# Shaping a nanobody against a LytTR domain

The target is a LytTR family DNA-binding domain-containing protein from Bacillota, and the sequence used here may be just one domain of it.

Target sequence: MSRFYTANKRLYCETTTGTCLVHSHLHTLMDQLPPHQFLRISSSEIVRIACVKNFTLTKWGSFQVNLTTGTTTYASRRYTQQIRKAAQL

Starting nanobody: EVQLVESGGGVVQPGGSLRLSCAASGFTFSNYNLYWYRQAAGIERELIASISNRGSTYYVDSVKGRFTISRDNSENTMYLQMNSLRAEDTGLYYCAAFNGSITVSQPGKNFLYWGQGTLVTVSS

Predicted starting complex, target first:
């Protein structure tokens, strides 16, 4: 699996074979995930660090997050400090 | 250009030892947090150990007491000493580097780098 994200008030898990519904909330899930392996990049998205191809700085000061699955997503500016601290692992 | 090059992989019997190296160039090595990841066939890469730019270490439970991560900033090299190897340690071992110090920078700058991997096979 590569990421968790919310859409239409539901939490989904993206995998190599498709998308699954998760019966949890994003903040609760983040507390339960293995330490040092996941990043919360926005209010609605968590990514697995091992599936991040790169973090690219945009001209707007946020990070473009390119996943090995081909998905491109963005870290919100509010979460940049948390990402910096979490990446120490 | 940034490069991370792993070496030291090979074939070893259970109970044996290997030392992996990750040679880095193209960035200020002492500012980066460094990681070893392992990828077994058919699964995603998993973190096994990390060492911060300040020398603080972390290990996942499956390798604690058997593996030791270290860094030599004068040689721009990170190491993984692997002892008491088991069949489940077989896989492709990657080093990674993440910038622990973020300041004003240019669009397009990448803050996470991966090596190409070195293969470790533990078999009798």
């Amino acid at each position: 699996m590569s990421r968790f994200y919310t859409a239409n008030k539901r939490l989904y898990c993206e995998t190599t074979t498709g998308t699954c519904l998760v019966h949890s909330h994003l903040h609760t899930l983040m507390d339960q995930l293995p330490p040092h392996q996941f990043l919360r990049i926005s209010s609605s998205e968590i990514v697995r660090i091992a599936c991040v191809k790169n973090f690219t700085l945009t001209k707007w000061g946020s990070f473009q997050v390119n996943l090995t699955t081909g998905t491109t997503t963005y870290a919100s500016r509010r979460y940049t400090q948390q990402i910096r601290k979490a990446a120490q692992l | 250009e940034v490069q991370l090059v792993e070496s030291g992989g090979g074939v070893v019997q259970p109970g044996g030892s290997l030392r992996l190296s990750c040679a880095a160039s193209g960035f200020t090595f002492s500012n980066y947090n460094l990681y070893w990841y392992r990828q077994a066939a058919g699964i995603e890469r998993e973190l096994i150990a990390s060492i911060s730019n300040r020398g603080s270490t972390y290990y996942v439970d499956s390798v604690k007491g058997r593996f030791t991560i270290s860094r030599d900033n004068s040689e721009n090299t990170m190491y993984l000493q692997m002892n008491s190897l088991r069949a489940e340690d077989t896989g492709l071992y990657y080093c990674a580097a993440f910038n622990g110090s973020i300041t004003v920078s240019q669009p397009g700058k990448n803050f996470l780098y991966w090596g190409q991997g070195t293969l470790v096979t533990v078999s009798s």

The site includes a target strand running from K53 to T58, the nearby F63, and a helix carrying R84, A87 and Q88, followed by the terminal L89. Numbering is sequential along each chain and follows no antibody scheme. All structures and binding outcomes here come from computation, not experiment.

Each mutant is built from, and compared with, the best design so far, called the template. The first template is the starting nanobody, which has no reliable modelled position on the target.

## The binding loops

What happens with N33A in CDR1, N53T in CDR2 and P107V in CDR3? With the starting pose uncertain, the old residues have no contacts to compare. The mutant is a better predicted binder and becomes the template. A33 rests against target A87, T53 makes a backbone-to-backbone hydrogen bond with that same residue, and V107 lies against target T58 and K59. Small or nonpolar side chains plausibly suit these spots, though no one replacement can take the credit.

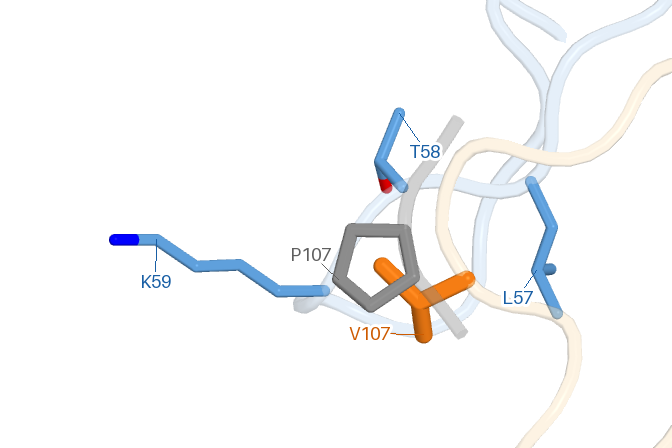
P107V beside target L57, T58 and K59, with the old side chain gray, the new one orange and target residues blue. Each close-up shows one of several predicted models, with close polar atoms joined by dashes; a bond that most other predictions lack is treated as absent in the text.

How do T53M, Q106M and N110F fare together? T53 holds its backbone bond to target A87, Q106 grazes target L57, and N110 touches target N54 while hydrogen bonding to the backbone of F55. The combination is far inferior by the score, with no dependable pose. Phenylalanine cannot make asparagine's side-chain hydrogen bonds, which may contribute.

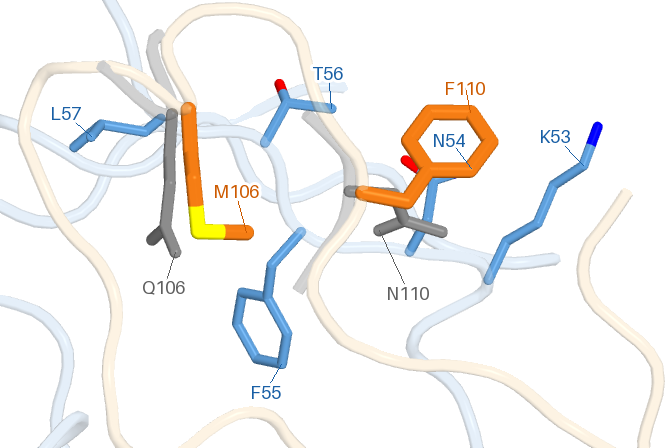
N110F and Q106M along target K53 to L57.

What about V104R alone, at a CDR3 position with no lasting target contact? It is computed to be very unfavorable on this template, and the pose becomes uncertain. The contacts do not explain why.

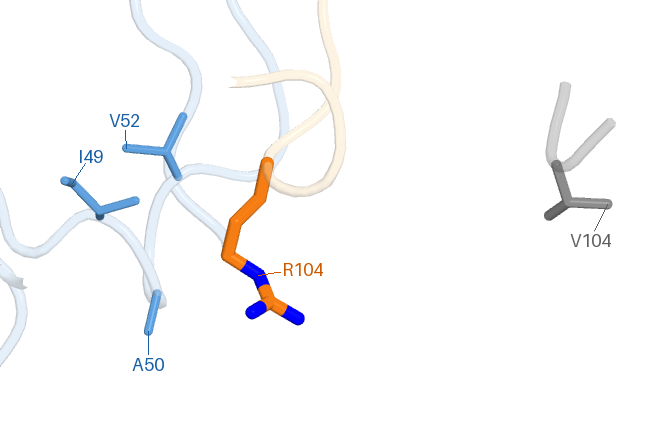
V104R with target I49, A50 and V52, the old binder overlaid on the new pose.

## CDR3 on the strand, CDR2 alongside

What do R54G, F111S and L112V do? The binder's R54 only brushes target Q88. F111 pairs its backbone with target F55 and sets its ring against L57 and F63, while L112 covers target V52 and F55. This is a much poorer predicted binder that cannot be placed reliably. Shrinking two neighboring hydrophobic side chains probably removes much of the packing along the strand.

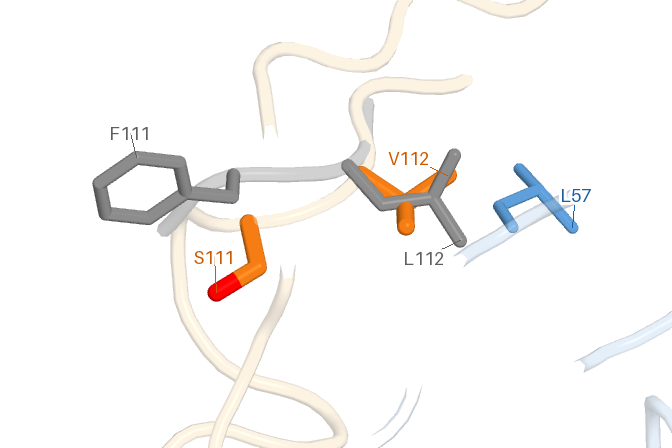
L112V and F111S with target L57, the old binder overlaid on the new pose.

How does the template respond to Y58L, I102W and G108I? Y58 leans on target H36, I102 meets target L57, F63 and R84, and G108 bonds backbone to backbone with target L57. By the score, the mutant is far inferior, and its pose is unresolved. Added bulk at 102 or 108 could crowd CDR3 off the target.

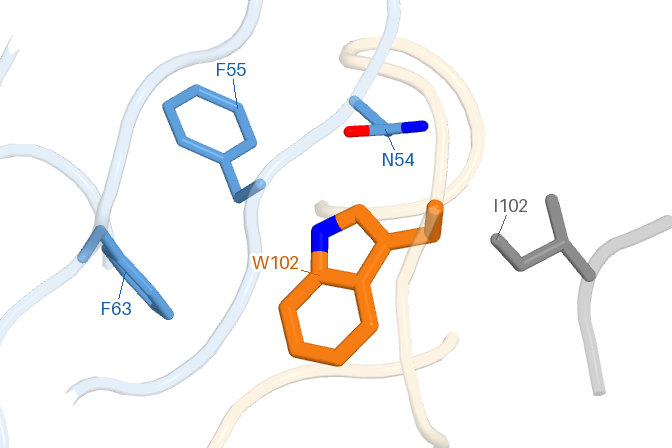
I102W with target N54, F55 and F63, the old binder overlaid on the new pose.

What follows from R54S and Y58F in CDR2? The arginine lightly touches target Q88, and the tyrosine sits on target H36. The pair is computed to be strongly unfavorable, leaving no trustworthy pose. The lost charge or hydroxyl may matter, but these modest contacts hardly account for so large an effect.

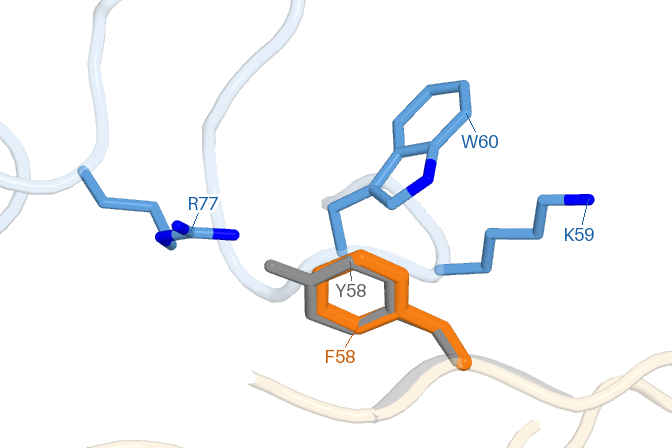
Y58F with target K59, W60 and R77, the old binder overlaid on the new pose.

And N110M by itself? The asparagine contacts target N54 and hydrogen bonds to the backbone of F55. Methionine gives a far poorer predicted binder with no settled placement. Like the earlier phenylalanine, it lacks the amide, suggesting that this position needs a polar partner for the strand.

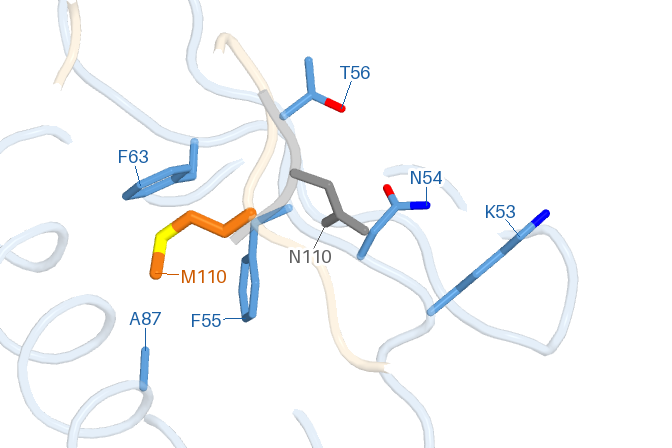
N110M with target K53 to T56, F63 and A87.

What does F111S do on its own? F111 combines a backbone bond to target F55 with packing against L57 and F63. The result is far inferior by the score, and no clear pose remains. Serine could still form the backbone bond, so the missing ring is the likely cause.

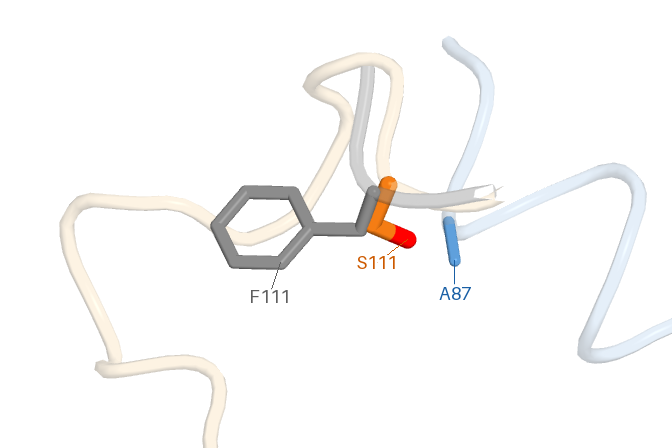
F111S with target A87, the old binder overlaid on the new pose.

Does F111S behave differently alongside S52D and Y58P? In addition to F111's strand contacts, the binder's S52 touches target L89 and hydrogen bonds to its backbone, and Y58 meets target H36. This too is computed to be very unfavorable, without a reliable pose. Since F111S alone does as much, little can be concluded about the other two.

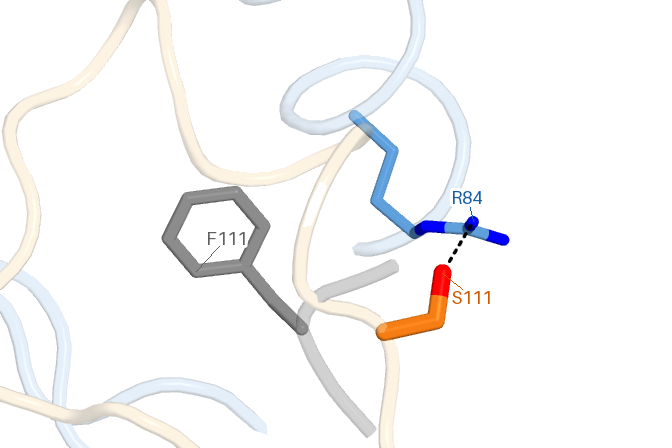
F111S with target R84, the old binder overlaid on the new pose.

## The helix end and the middle of CDR3

What comes of S52T and G100A, each adding a methyl group? S52 bonds to the backbone of target L89, while G100 only skims target R84, A87 and Q88. The mutant is superior by the score, and both replacements join the template. T52 nestles against target A87, Q88 and L89, while A100 touches A87 and bonds through its backbone to Q88.

Elsewhere, binder F98 gains packing on target F63 and R84, binder L47 gains a backbone bond to target Q37, and I102 loses contact with F63. The methyl groups may fill small gaps around the helix end.

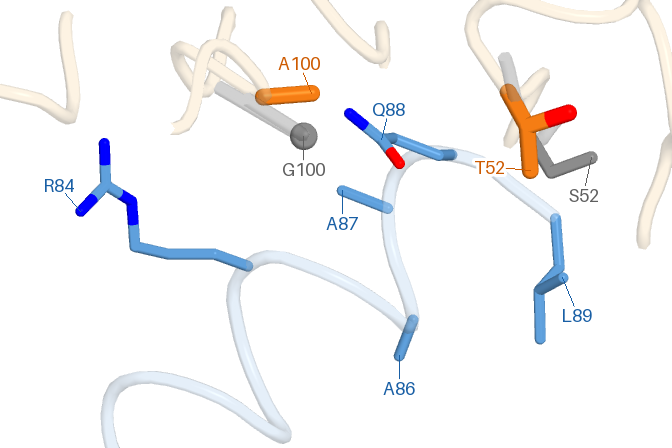
S52T and G100A beside target R84 and A86 to L89.

How does V104R fare on this template? The valine still has no consistent target partner. This time the mutant is a better predicted binder, and it is carried forward. R104 has no steady contact either, but binder R54 gains a hydrogen bond to the backbone of target Q88. A100 shifts its packing from target A87 to Q88, I102 gains contact with target L57, and S101 loses a backbone bond to target R84. The effect appears indirect and dependent on the surrounding sequence.

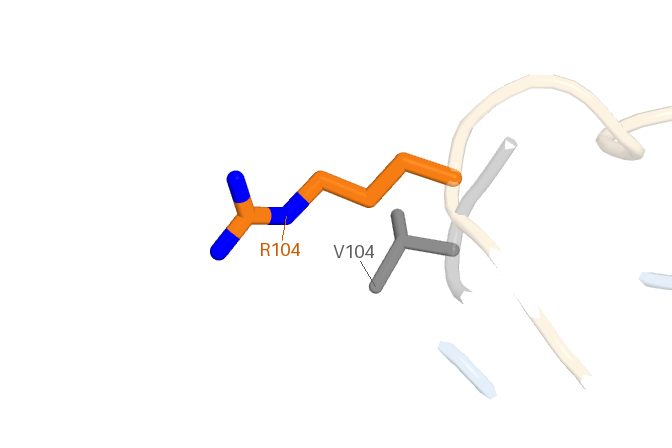
V104R, with no target residue near enough to draw.

What is the effect of G108I alone? The glycine shares a backbone hydrogen bond with target L57. The replacement is computed to be highly unfavorable, and the nanobody loses its defined position. Glycine permits tight turns and close approaches that a branched side chain probably obstructs.

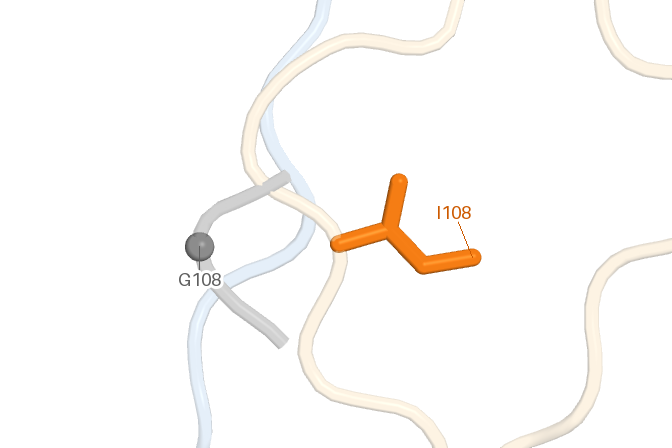
G108I, the old binder overlaid on the new pose, with no target residue near enough to draw.

Where do S56T, A100S and G108P lead? The binder's S56 bonds to the backbone of target L89, A100 touches and bonds to target Q88, and G108 pairs with target L57. They yield a much poorer predicted binder with an uncertain pose. Proline is a plausible cause, since it restricts the backbone and has no amide hydrogen to donate, but its effect is not isolated.

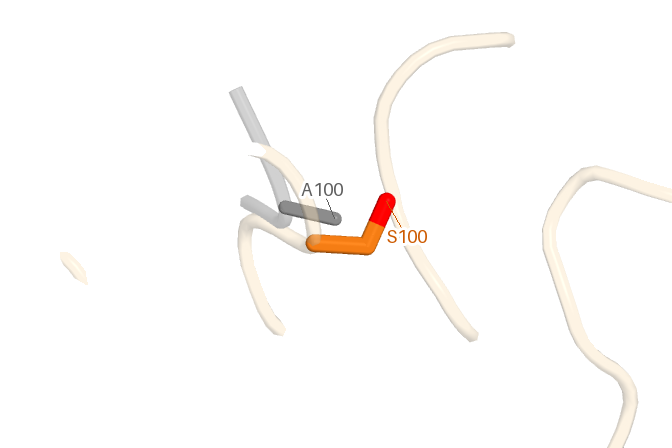
A100S, the old binder overlaid on the new pose, with no target residue near enough to draw.

## Across helix and strand

What do T53Y, Y58N and F111Y change? T53 bonds to the backbone of target A87, Y58 rests on target H36, and F111 engages target F55, L57 and F63. The mutant is far inferior by the score. Y53 loses the backbone bond and merely grazes target L89, while N58 only brushes target H36 and Q88. Y111 keeps its backbone bond but packs against F55 and F63. Binder A33, R45 and L47 also lose contacts, so despite some gains, the interface seems to shift into a poorer fit.

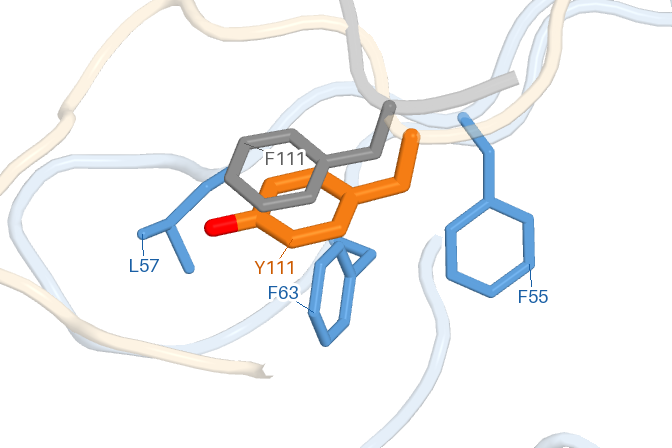
F111Y beside target F55, L57 and F63.

How about T53L with A100V? The old residues bond through their backbones to target A87 and Q88, respectively. The pair is computed to be unfavorable. L53 keeps its bond and adds packing on Q88, while V100 touches A87 and Q88 and bonds to target R84 instead. Binder R54 trades its packing and side-chain bond with Q88 for a backbone bond. Larger side chains may nudge the loops out of their preferred fit, even while adding contacts.

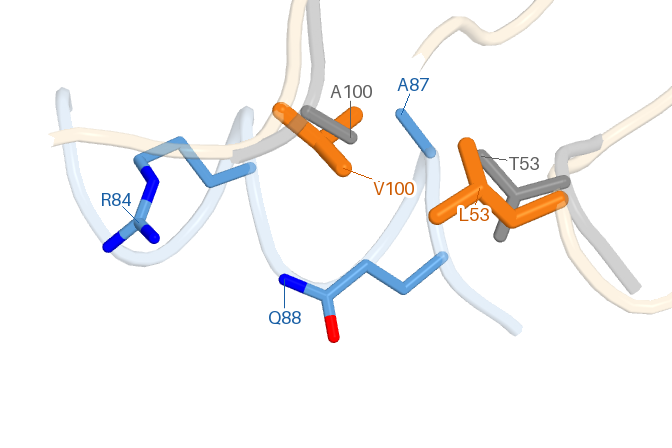
A100V and T53L beside target R84, A87 and Q88.

What results from A100D and K109W? A100 sits against target Q88, and K109 pairs its backbone with target L57. This mutant is a far poorer predicted binder. W109 retains the pairing and D100 hydrogen bonds to target R84 and Q88, but binder A33 and T52 lose their packing on target A87. Burying a charge beside the helix may be costly, although the tryptophan could also contribute.

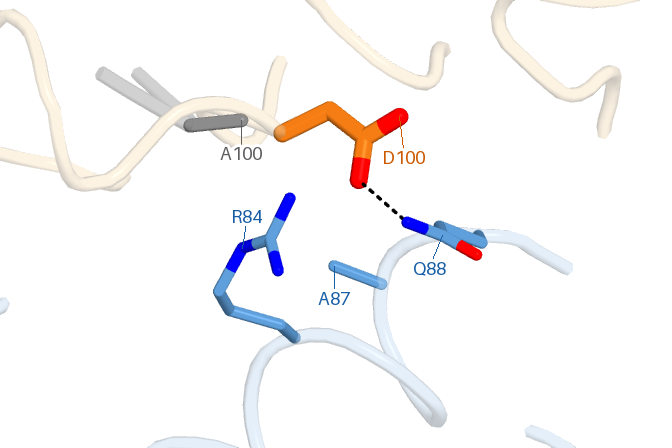
A100D beside target R84, A87 and Q88.

How do R54S and G108K compare with the template? R54 lies against target Q88 and L89 and bonds to the Q88 backbone, while G108 pairs with target L57. By the score they are far inferior, and no convincing pose emerges. Losing the arginine's contacts, the glycine's flexibility or both could explain it.

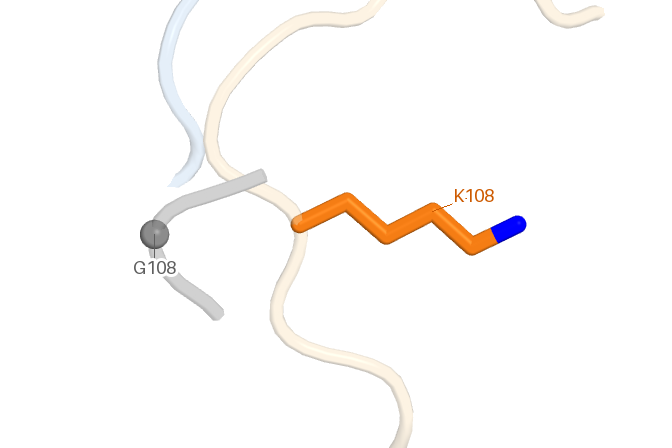
G108K, the old binder overlaid on the new pose, with no target residue near enough to draw.

## What the target wants

The best design carries N33A, S52T, N53T, G100A, V104R and P107V. It is a far better predicted binder than the start, with a confidently modelled interface.

Final sequence: EVQLVESGGGVVQPGGSLRLSCAASGFTFSNYALYWYRQAAGIERELIASITTRGSTYYVDSVKGRFTISRDNSENTMYLQMNSLRAEDTGLYYCAAFNASITRSQVGKNFLYWGQGTLVTVSS

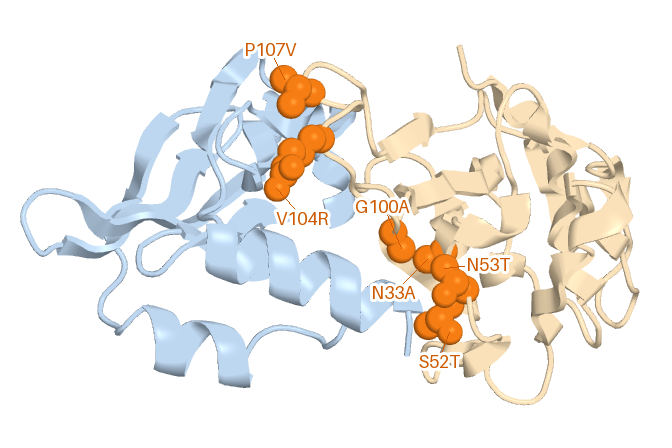
The whole final complex, with the target pale blue, the binder pale orange and side chains that differ from the start as orange spheres.

Along the target strand, the predictions favor backbone pairing by binder G108, K109 and F111, with glycine at 108 and a polar asparagine at 110, which bonds to target T56 in the final model. Hydrophobic F98, I102, F111 and L112 cover the target patch formed by V52, F55, L57 and F63. Single replacements give the clearest evidence for G108, N110 and F111.

At the helix end, they favor compact side chains: binder A33, T52, T53 and A100 around target A87 to L89, with R54 and S56 bonding to the target backbone. Binder Y58 rests on target H36, and the framework adds a salt bridge from E44 to target R48 and packing by Y37 and W114 on target A50.

The predictions argue against stripping the ring from 111, making 110 hydrophobic or replacing glycine at 108. Less certainly, because those changes come in groups, they disfavor larger side chains at 53 and 100 and replacing R54 or Y58. Arginine at 104 is favored only once T52 and A100 are present, so a replacement is best judged in the sequence that will carry it.